# Changes to an antibody Fv against small ribosomal subunit protein eS17

The target is small ribosomal subunit protein eS17 from Nitrososphaerota: MDRIRRISQTLLQRYPDRFTTDFEKNKEVLSELTIISSKTLRNHIAGYITKTLKTGSEEKEVIEAEAQAVQ

The starting Fv, with heavy chain (HC) and light chain (LC) each numbered sequentially, is: VH: QVQLVESGGGSVQPGRSLRLSCEASGFTFGERRMHWVRQPPGKGLEWVSSISSSGSSIAYADSVKGRFTISRDNARNSLYLQMNSLRLEDTAFYYCAKFTPALFVDGPDYDYWGQGTLVTVSS VL: QSVLTQPPSASGTPGQRVTISCSGSSSIIGRDDIYWYQQLPGTAPKLLIYRNNERASGVPDRFSGSRSGTSASLAISGLRSEDEADYYCAADDHRTIPRWVFGTGTKVTVL

A model of the two together, with the target as the first chain:
Amino acid sequence: MDRIRRISQTLLQRYPDRFTTDFEKNKEVLSELTIISSKTLRNHIAGYITKTLKTGSEEKEVIEAEAQAVQ
Amino acid sequence: QVQLVESGGGSVQPGRSLRLSCEASGFTFGERRMHWVRQPPGKGLEWVSSISSSGSSIAYADSVKGRFTISRDNARNSLYLQMNSLRLEDTAFYYCAKFTPALFVDGPDYDYWGQGTLVTVSS
Amino acid sequence: QSVLTQPPSASGTPGQRVTISCSGSSSIIGRDDIYWYQQLPGTAPKLLIYRNNERASGVPDRFSGSRSGTSASLAISGLRSEDEADYYCAADDHRTIPRWVFGTGTKVTVL
């Protein structure tokens, strides 16, 4: 878990524009950016990245909807 | 043993078309982004195009956009380049390549390159 | 299109150090990872350096890469006759869809 978090955070910091909220596309991007032999580790990293970006996207949408409602 | 073998090169007049093929073996072709790179005889390397493992993400150099189409068939471990409206400046050796992704290298993974196929465009 | 510029040639005697510069138009080098390739006569290119300064597997430590600002450099220490080749830098634009660019190339001659 700490290993998954460290690798995921490094990838997001270095390649913030390569990842999306789509898990299958993130798996593909991960295989383009890294060589990690364990499928389980690759899937966990892709999942962590996807969840992180979905959470950020959902928070932005809530903030924008609240801002519009106040107007 | 990894092999990338290009074919389909030849001599054509300007405005004509050619289709290049690349047959891959010895690695997980369907999991890798593949590239075409060209080199005019006696000159430097020029990146041409790439296609993601699923085929959903494609990029072209500006010099070929609209004229060249990259594609792949993962069931046959094959990469293709359809070259339409060929010009004199398209004369080159065309390489099929897989580049190392390189951020977190767990072991030996290298670029793999074919030996090239020559395309000559001349009147 | 973006261009990575290299000197057309460089030379040295065995044992010397040769350096090859790679400079980009605009901000390409400032953002992209830089790669270095060796091309021996009549062969396909071989990766030497990835991610600016990391040696590929099997590459001798006399090859080293560096980057500063808008410029990158390949150094060959202890020059040997088998190092006579063409050398290319390349950039991998790792934004949403990767786009690559190769440098203009440098012919290294061992005198």
């Amino acid at each position: 878990m700490d290993r998954i978090r460290r690798i995921s955070q490094t990838l997001l910091q270095r390649y913030p524009d390569r990842f999306t909220t789509d898990f299958e596309k993130n798996k593909e991007v991960l295989s383009e950016l890294t060589i990690i032999s364990s499928k389980t580790l690759r899937n966990h990293i892709a999942g962590y990245i996807t969840k992180t970006l979905k959470t950020g996207s959902e928070e932005k949408e809530v903030i924008e909807a609240e801002a519009q409602a106040v107007q | 043993q990894v092999q990338l073998v290009e074919s389909g090169g030849g001599s054509v007049q300007p405005g004509r078309s050619l289709r290049l093929s690349c047959e891959a073996s010895g690695f997980t072709f369907g999991e890798r982004r593949m590239h075409w790179v060209r080199q005019p005889p006696g000159k430097g390397l020029e990146w041409v195009s790439s296609i993601s493992s699923s085929g959903s993400s494609i990029a072209y150099a500006d010099s070929v956009k609209g004229r060249f189409t990259i594609s792949r068939d993962n069931a046959r471990n094959s990469l293709y380049l359809q070259m339409n409206s060929l010009r004199l400046e398209d004369t080159a050796f065309y390489y099929c390549a897989k580049f190392t992704p390189a951020l977190f290298v767990d072991g030996p993974d290298y670029d793999y390159w074919g030996q090239g196929t020559l395309v000559t465009v001349s009147s | 299109q973006s261009v990575l510029t290299q000197p057309p040639s460089a030379s040295g005697t065995p044992g010397q150090r040769v350096t090859i510069s790679c400079s980009g138009s605009s901000s390409i080098i400032g953002r992209d990872d830089i790669y270095w390739y060796q091309q021996l006569p009549g062969t396909a290119p071989k990766l030497l350096i990835y991610r600016n300064n990391e040696r590929a597997s099997g590459v001798p430590d006399r090859f080293s890469g560096s980057r500063s600002g808008t410029s990158a450099s390949l150094a060959i220490s202890g020059l040997r006759s088998e190092d006579e080749a063409d050398y290319y830098c390349a950039a991998d634009d790792h934004r949403t869809i990767p786009r690559w660019v190769f440098g203009t190339g440098t012919k290294v001659t061992v005198l």

All structures and effects described here come from computational prediction and may not reflect real binding.

## HC R33A

Versus the starting design, HC R33A is predicted to bind worse. HC Arg33, in CDR-H1, lies against target Glu32 and forms a salt bridge with it. Alanine has neither the reach nor the charge to do this, and the variant cannot be placed confidently on the target.

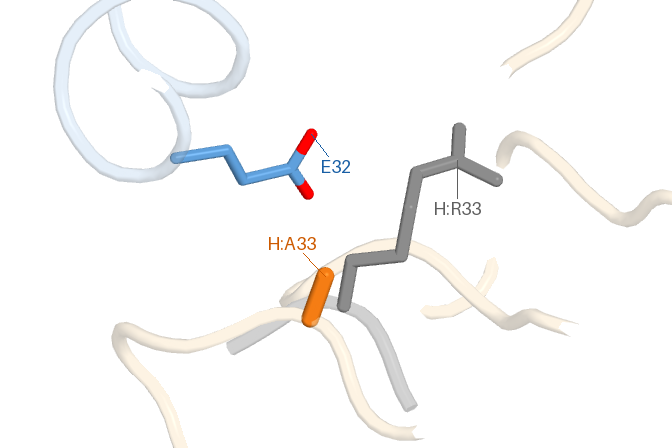
HC R33A beside target Glu32, with the old side chain gray, the new one orange and target residues blue. These views use one predicted model apiece and draw its polar contacts as dashes; only those that persist from model to model count as bonds in the text.

## HC S52T and HC D106S

Together, HC S52T and HC D106S loosen the predicted hold on the target. HC Ser52, in CDR-H2, hydrogen-bonds to target Glu28, while HC Asp106, in CDR-H3, pairs backbone to backbone with target Ile35. The variant's binding position is uncertain, and neither change can be singled out.

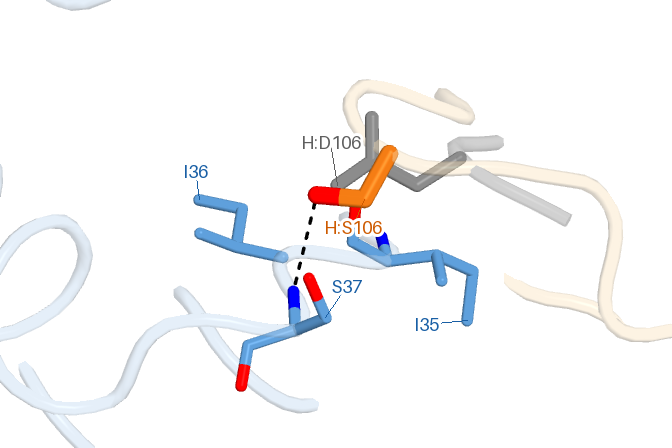
HC D106S near target Ile35, Ile36 and Ser37.

## LC H94Q

The LC H94Q variant is expected to keep about the same affinity. In CDR-L3, His94 rests on target Tyr15, whereas glutamine only grazes Tyr15 and Arg14. A new salt bridge between LC Asp92 and target Arg18 may compensate. The starting design remains the current lead.

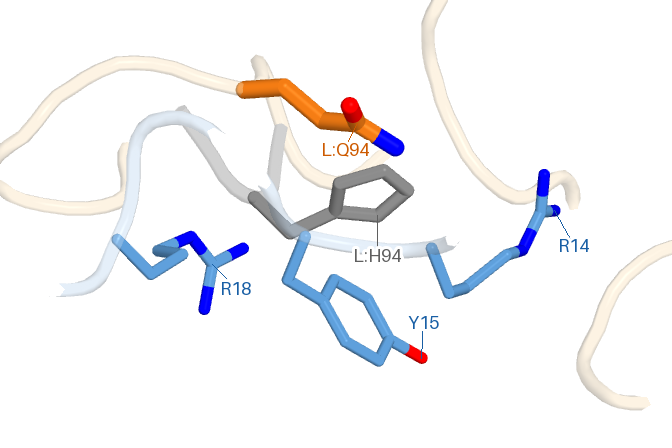
LC H94Q near target Arg14, Tyr15 and Arg18.

## HC S52R

Under HC S52R, the modelled interaction is disfavoured. Arginine lies against target Glu28 but loses serine's hydrogen bond and forms no salt bridge. LC His94 and Pro98 also leave target Tyr15 and Arg18. Opposite charge is evidently not enough, perhaps because the long side chain shifts the binder.

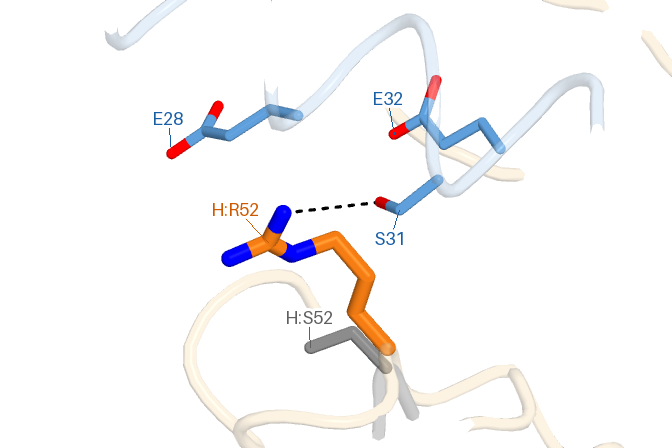
HC S52R near target Glu28, Ser31 and Glu32, with the old binder laid onto the new pose.

## HC S52L

Compared with the current lead, HC S52L is computed to bind less well. Leucine cannot hydrogen-bond to target Glu28, and no reliable pose emerges. Taken together, the changes here suggest a site suited to serine's small size and hydroxyl group.

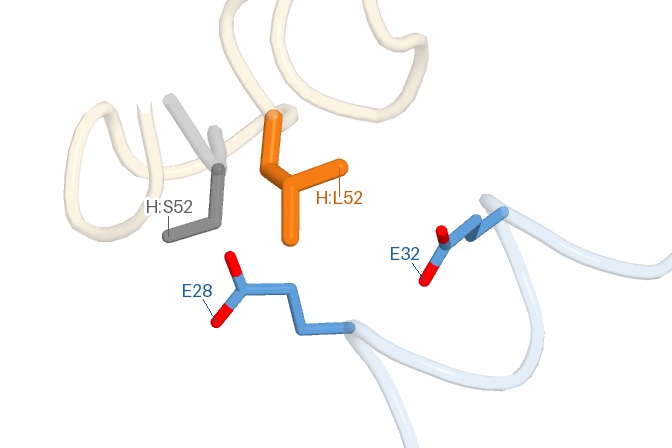
HC S52L near target Glu28 and Glu32.

## HC P101S and LC H94Q

With HC P101S and LC H94Q, the predicted hold is tighter, and this variant becomes the current lead. In CDR-H3, Pro101 sits against target Leu33 and Thr34; serine instead hydrogen-bonds to the backbone of target Glu32. LC Gln94 keeps the contact with target Tyr15 and adds a hydrogen bond to Arg18. HC Ala102 meets target Thr34, while HC Leu103 leaves Leu11.

Because LC H94Q alone makes little difference, HC P101S probably matters, either by itself or in cooperation with it.

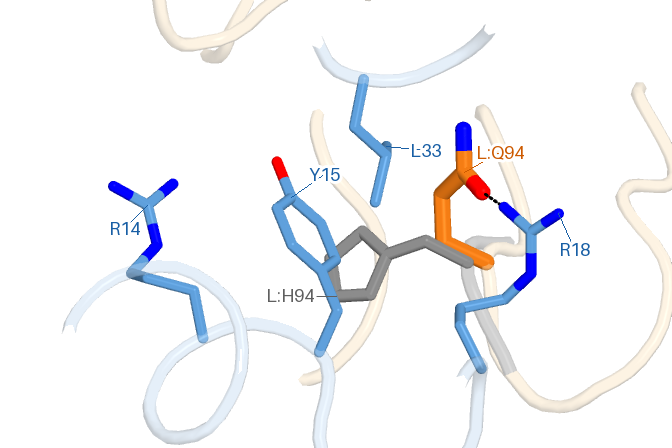
LC H94Q near target Arg14, Tyr15, Arg18 and Leu33.

## LC Q94E

The LC Q94E variant is expected to lose affinity. Glutamine's contacts with target Tyr15 and Arg18 give way to no lasting contact, and HC Ala102 leaves target Thr34. Although an acid might seem a good partner for Arg18, this position appears to prefer a largely uncharged side chain.

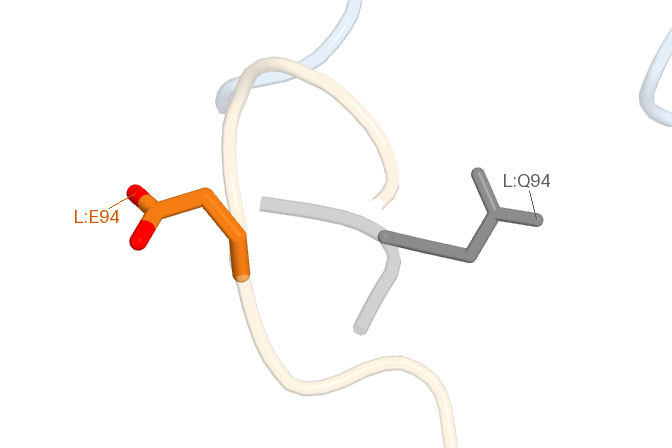
LC Q94E, with the old binder laid onto the new pose and no target residue close enough to draw.

## HC R33H

HC R33H strongly disfavours the predicted interaction. Arginine bridges to target Glu32 despite lying near the like charge of target Arg18. With histidine, shorter and mostly neutral, the pose becomes uncertain. As with alanine, the likely cost is the salt bridge.

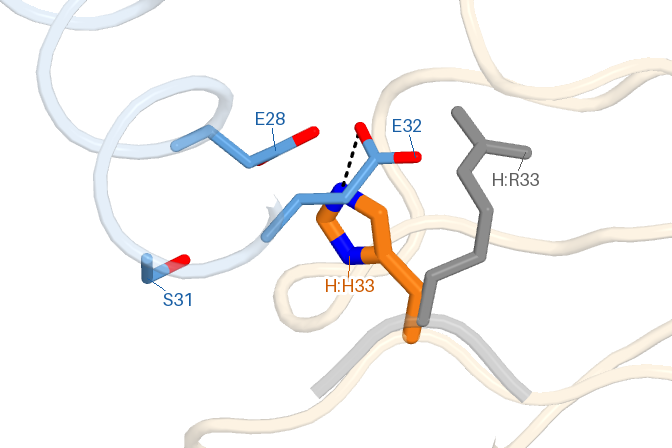
HC R33H near target Glu28, Ser31 and Glu32.

## HC S101L

Versus the current lead, HC S101L is predicted to bind worse. Leucine trades the hydrogen bond to target Glu32 for packing against Glu32, Thr34 and Ile35. HC Ala102 moves from target Thr34 to Tyr15 and the Leu33 backbone, HC Leu103 regains target Leu11, and HC Phe104 loses target Ile7. The added bulk seems to rearrange CDR-H3 unhelpfully.

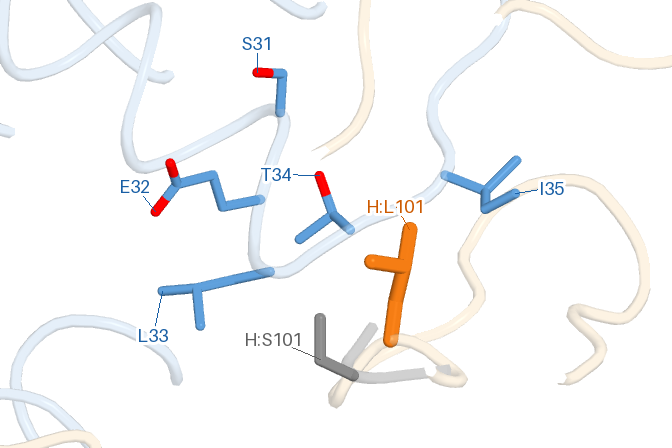
HC S101L beside target residues Ser31 to Ile35.

## HC D106Y and LC R51N

Combining HC D106Y and LC R51N gives a looser modelled hold. In the current lead, Asp106 pairs with the backbone of target Ile35, touches Ile36 and Ser37, and hydrogen-bonds to Ser37's backbone and side chain. Tyrosine retains only the Ile36 contact. In CDR-L2, Arg51 has no persistent partner, and asparagine merely brushes target Arg14. The lost hydrogen bonds are a plausible cause, though the changes are not separated.

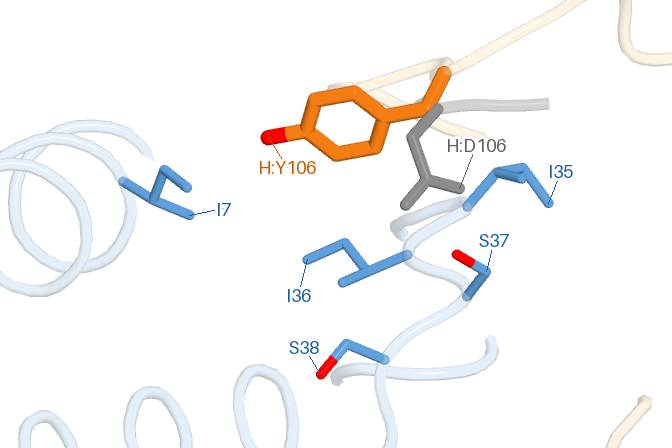
HC D106Y near target Ile7 and Ile35 to Ser38.

## LC T96N

The LC T96N variant should lose affinity, according to the prediction. This CDR-L3 threonine lightly touches target Asp17 and Arg18; asparagine brushes only Asp17. Farther away, HC Ala102, Phe104 and Val105 lose packing on target Thr34 and Ile35, while contacts form with target Leu11, Tyr15 and Leu33. The slight local difference does not readily explain the outcome.

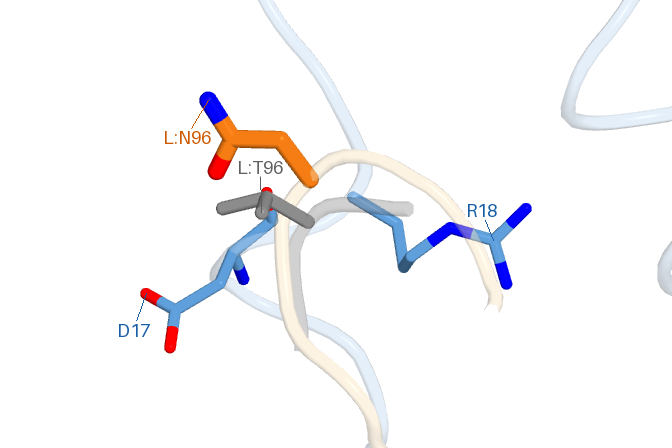
LC T96N near target Asp17 and Arg18.

## HC V105G

Under HC V105G, the computed interaction is favoured, so this change is carried forward. The CDR-H3 valine packs against target Ile35, which glycine hardly reaches. HC Phe104 and Asp106 also lose packing on target Thr34 and Ser37, respectively. These contacts do not explain the gain; glycine may let the loop adopt a less strained shape.

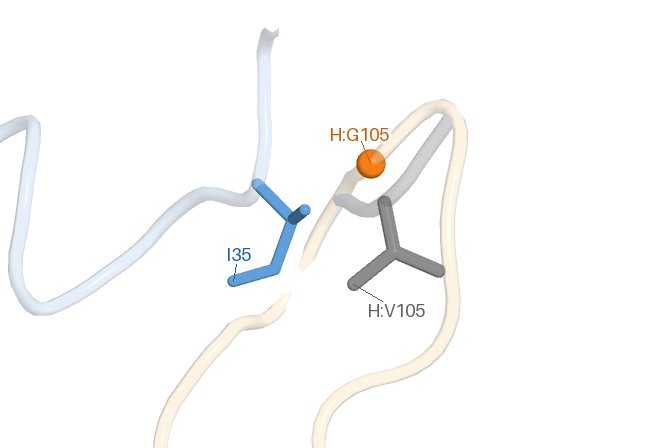
HC V105G beside target Ile35.

## HC D106E and LC R95M

Against the current lead, HC D106E with LC R95M is predicted to bind worse. Glutamate preserves aspartate's hydrogen bonds to target Ile35 and Ser37. In CDR-L3, methionine skims target Asp17 and Arg18 much as arginine does. LC Gln94 loses its hydrogen bond to Arg18, while LC Thr96 gains one to the Asp17 backbone. The contacts leave the cause unclear.

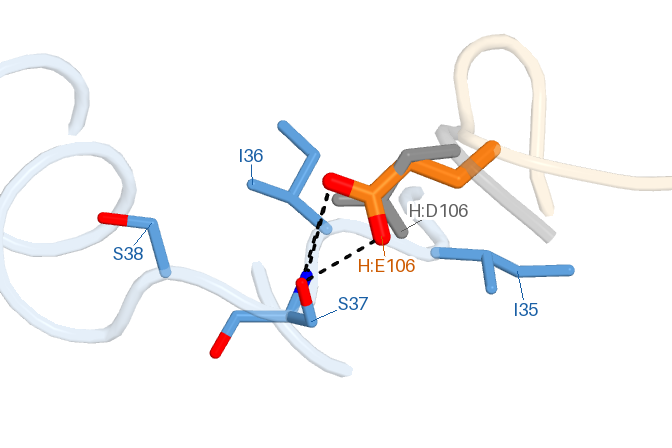
HC D106E beside target residues Ile35 to Ser38.

## HC S101V

HC S101V leaves the predicted hold about as tight as before, and serine is retained. Valine gives up the hydrogen bond to target Glu32 and only grazes Tyr15, Glu32 and Leu33. HC Glu31 also loses its bond to target Ser31. Serine's hydrogen bond thus seems dispensable; given the leucine result, modest size may matter more.

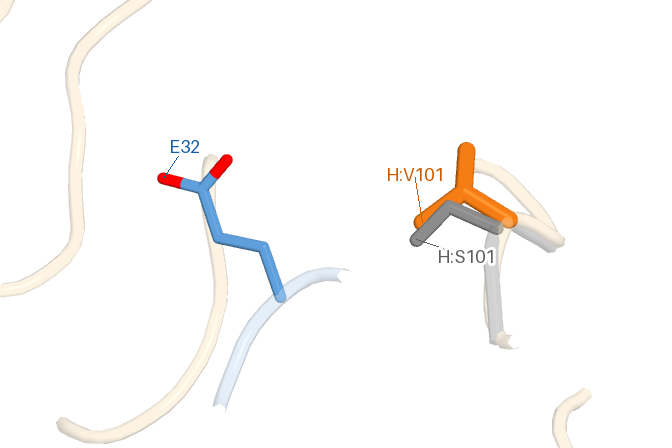
HC S101V beside target Glu32.

## HC D106Q

The HC D106Q variant is expected to lose affinity. Glutamine keeps the backbone pairing with target Ile35 but loses the Ile36 contact and the hydrogen bonds to Ser37, although LC Gln94 gains packing on target Arg18. This isolated change suggests that aspartate's short, acidic side chain suits the target loop.

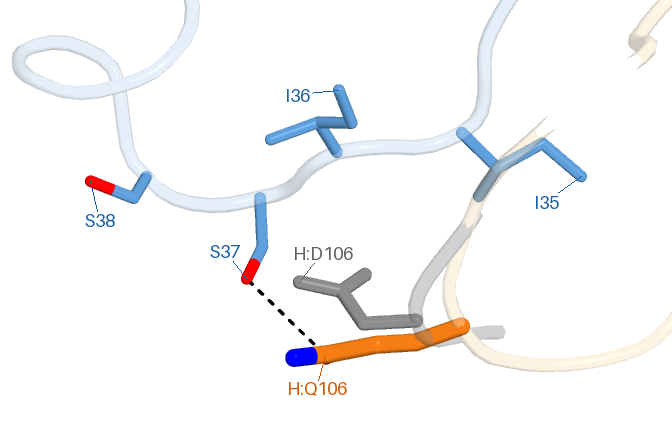
HC D106Q beside target residues Ile35 to Ser38.

## LC D92S

With LC D92S, the modelled interaction is favoured, and the variant becomes the current lead. Neither aspartate nor serine at this CDR-L3 position holds a steady contact with the target, but HC Phe104 regains target Thr34. The benefit is presumably indirect, perhaps through how the loops sit together.

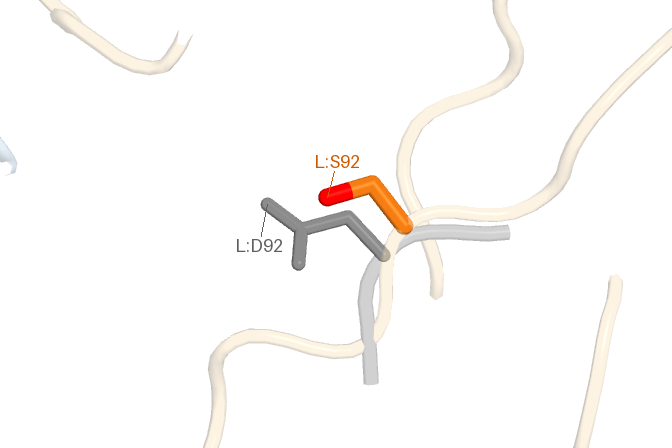
LC D92S, with no target residue close enough to draw.

## The resulting design

The best design carries HC P101S, HC V105G, LC D92S and LC H94Q. It is predicted to bind far better than the start, with moderate confidence in its interface.

Its sequence is: VH: QVQLVESGGGSVQPGRSLRLSCEASGFTFGERRMHWVRQPPGKGLEWVSSISSSGSSIAYADSVKGRFTISRDNARNSLYLQMNSLRLEDTAFYYCAKFTSALFGDGPDYDYWGQGTLVTVSS VL: QSVLTQPPSASGTPGQRVTISCSGSSSIIGRDDIYWYQQLPGTAPKLLIYRNNERASGVPDRFSGSRSGTSASLAISGLRSEDEADYYCAASDQRTIPRWVFGTGTKVTVL

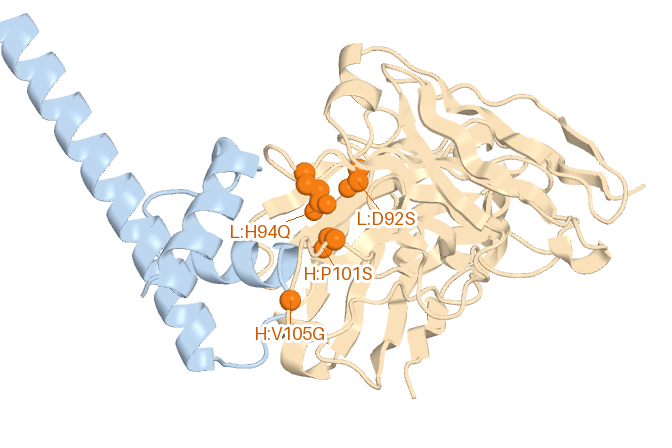
The whole complex, with the target pale blue, the binder pale orange and side chains that differ from the start as orange spheres.

## What this target wants from a binder

At the target's acidic helix, the predictions favor a long cation, HC Arg33, for Glu32, and small hydroxyl side chains, HC Ser52, Ser53, Ser54 and Ser56, around Glu28.

CDR-H3 follows the backbone of target Leu33 to Ser37, with HC Asp106 hydrogen-bonding to Ile35 and Ser37. The predictions favor keeping that aspartate, with serine or valine at HC 101 and glycine at HC 105. Hydrophobic HC Leu103 covers target Arg14 and Tyr15, and HC Phe104 covers Ile7, Thr10, Leu11 and Thr34, though neither is varied here.

On the light chain, Asp33 pairs with target Arg14, and Thr96 and Pro98 meet Arg18. The predictions favor uncharged glutamine at LC 94, against target Tyr15, and serine at LC 92.

They disfavor alanine or histidine at HC 33, bulk at HC 52, leucine at HC 101, glutamine at HC 106, glutamate at LC 94 and asparagine at LC 96.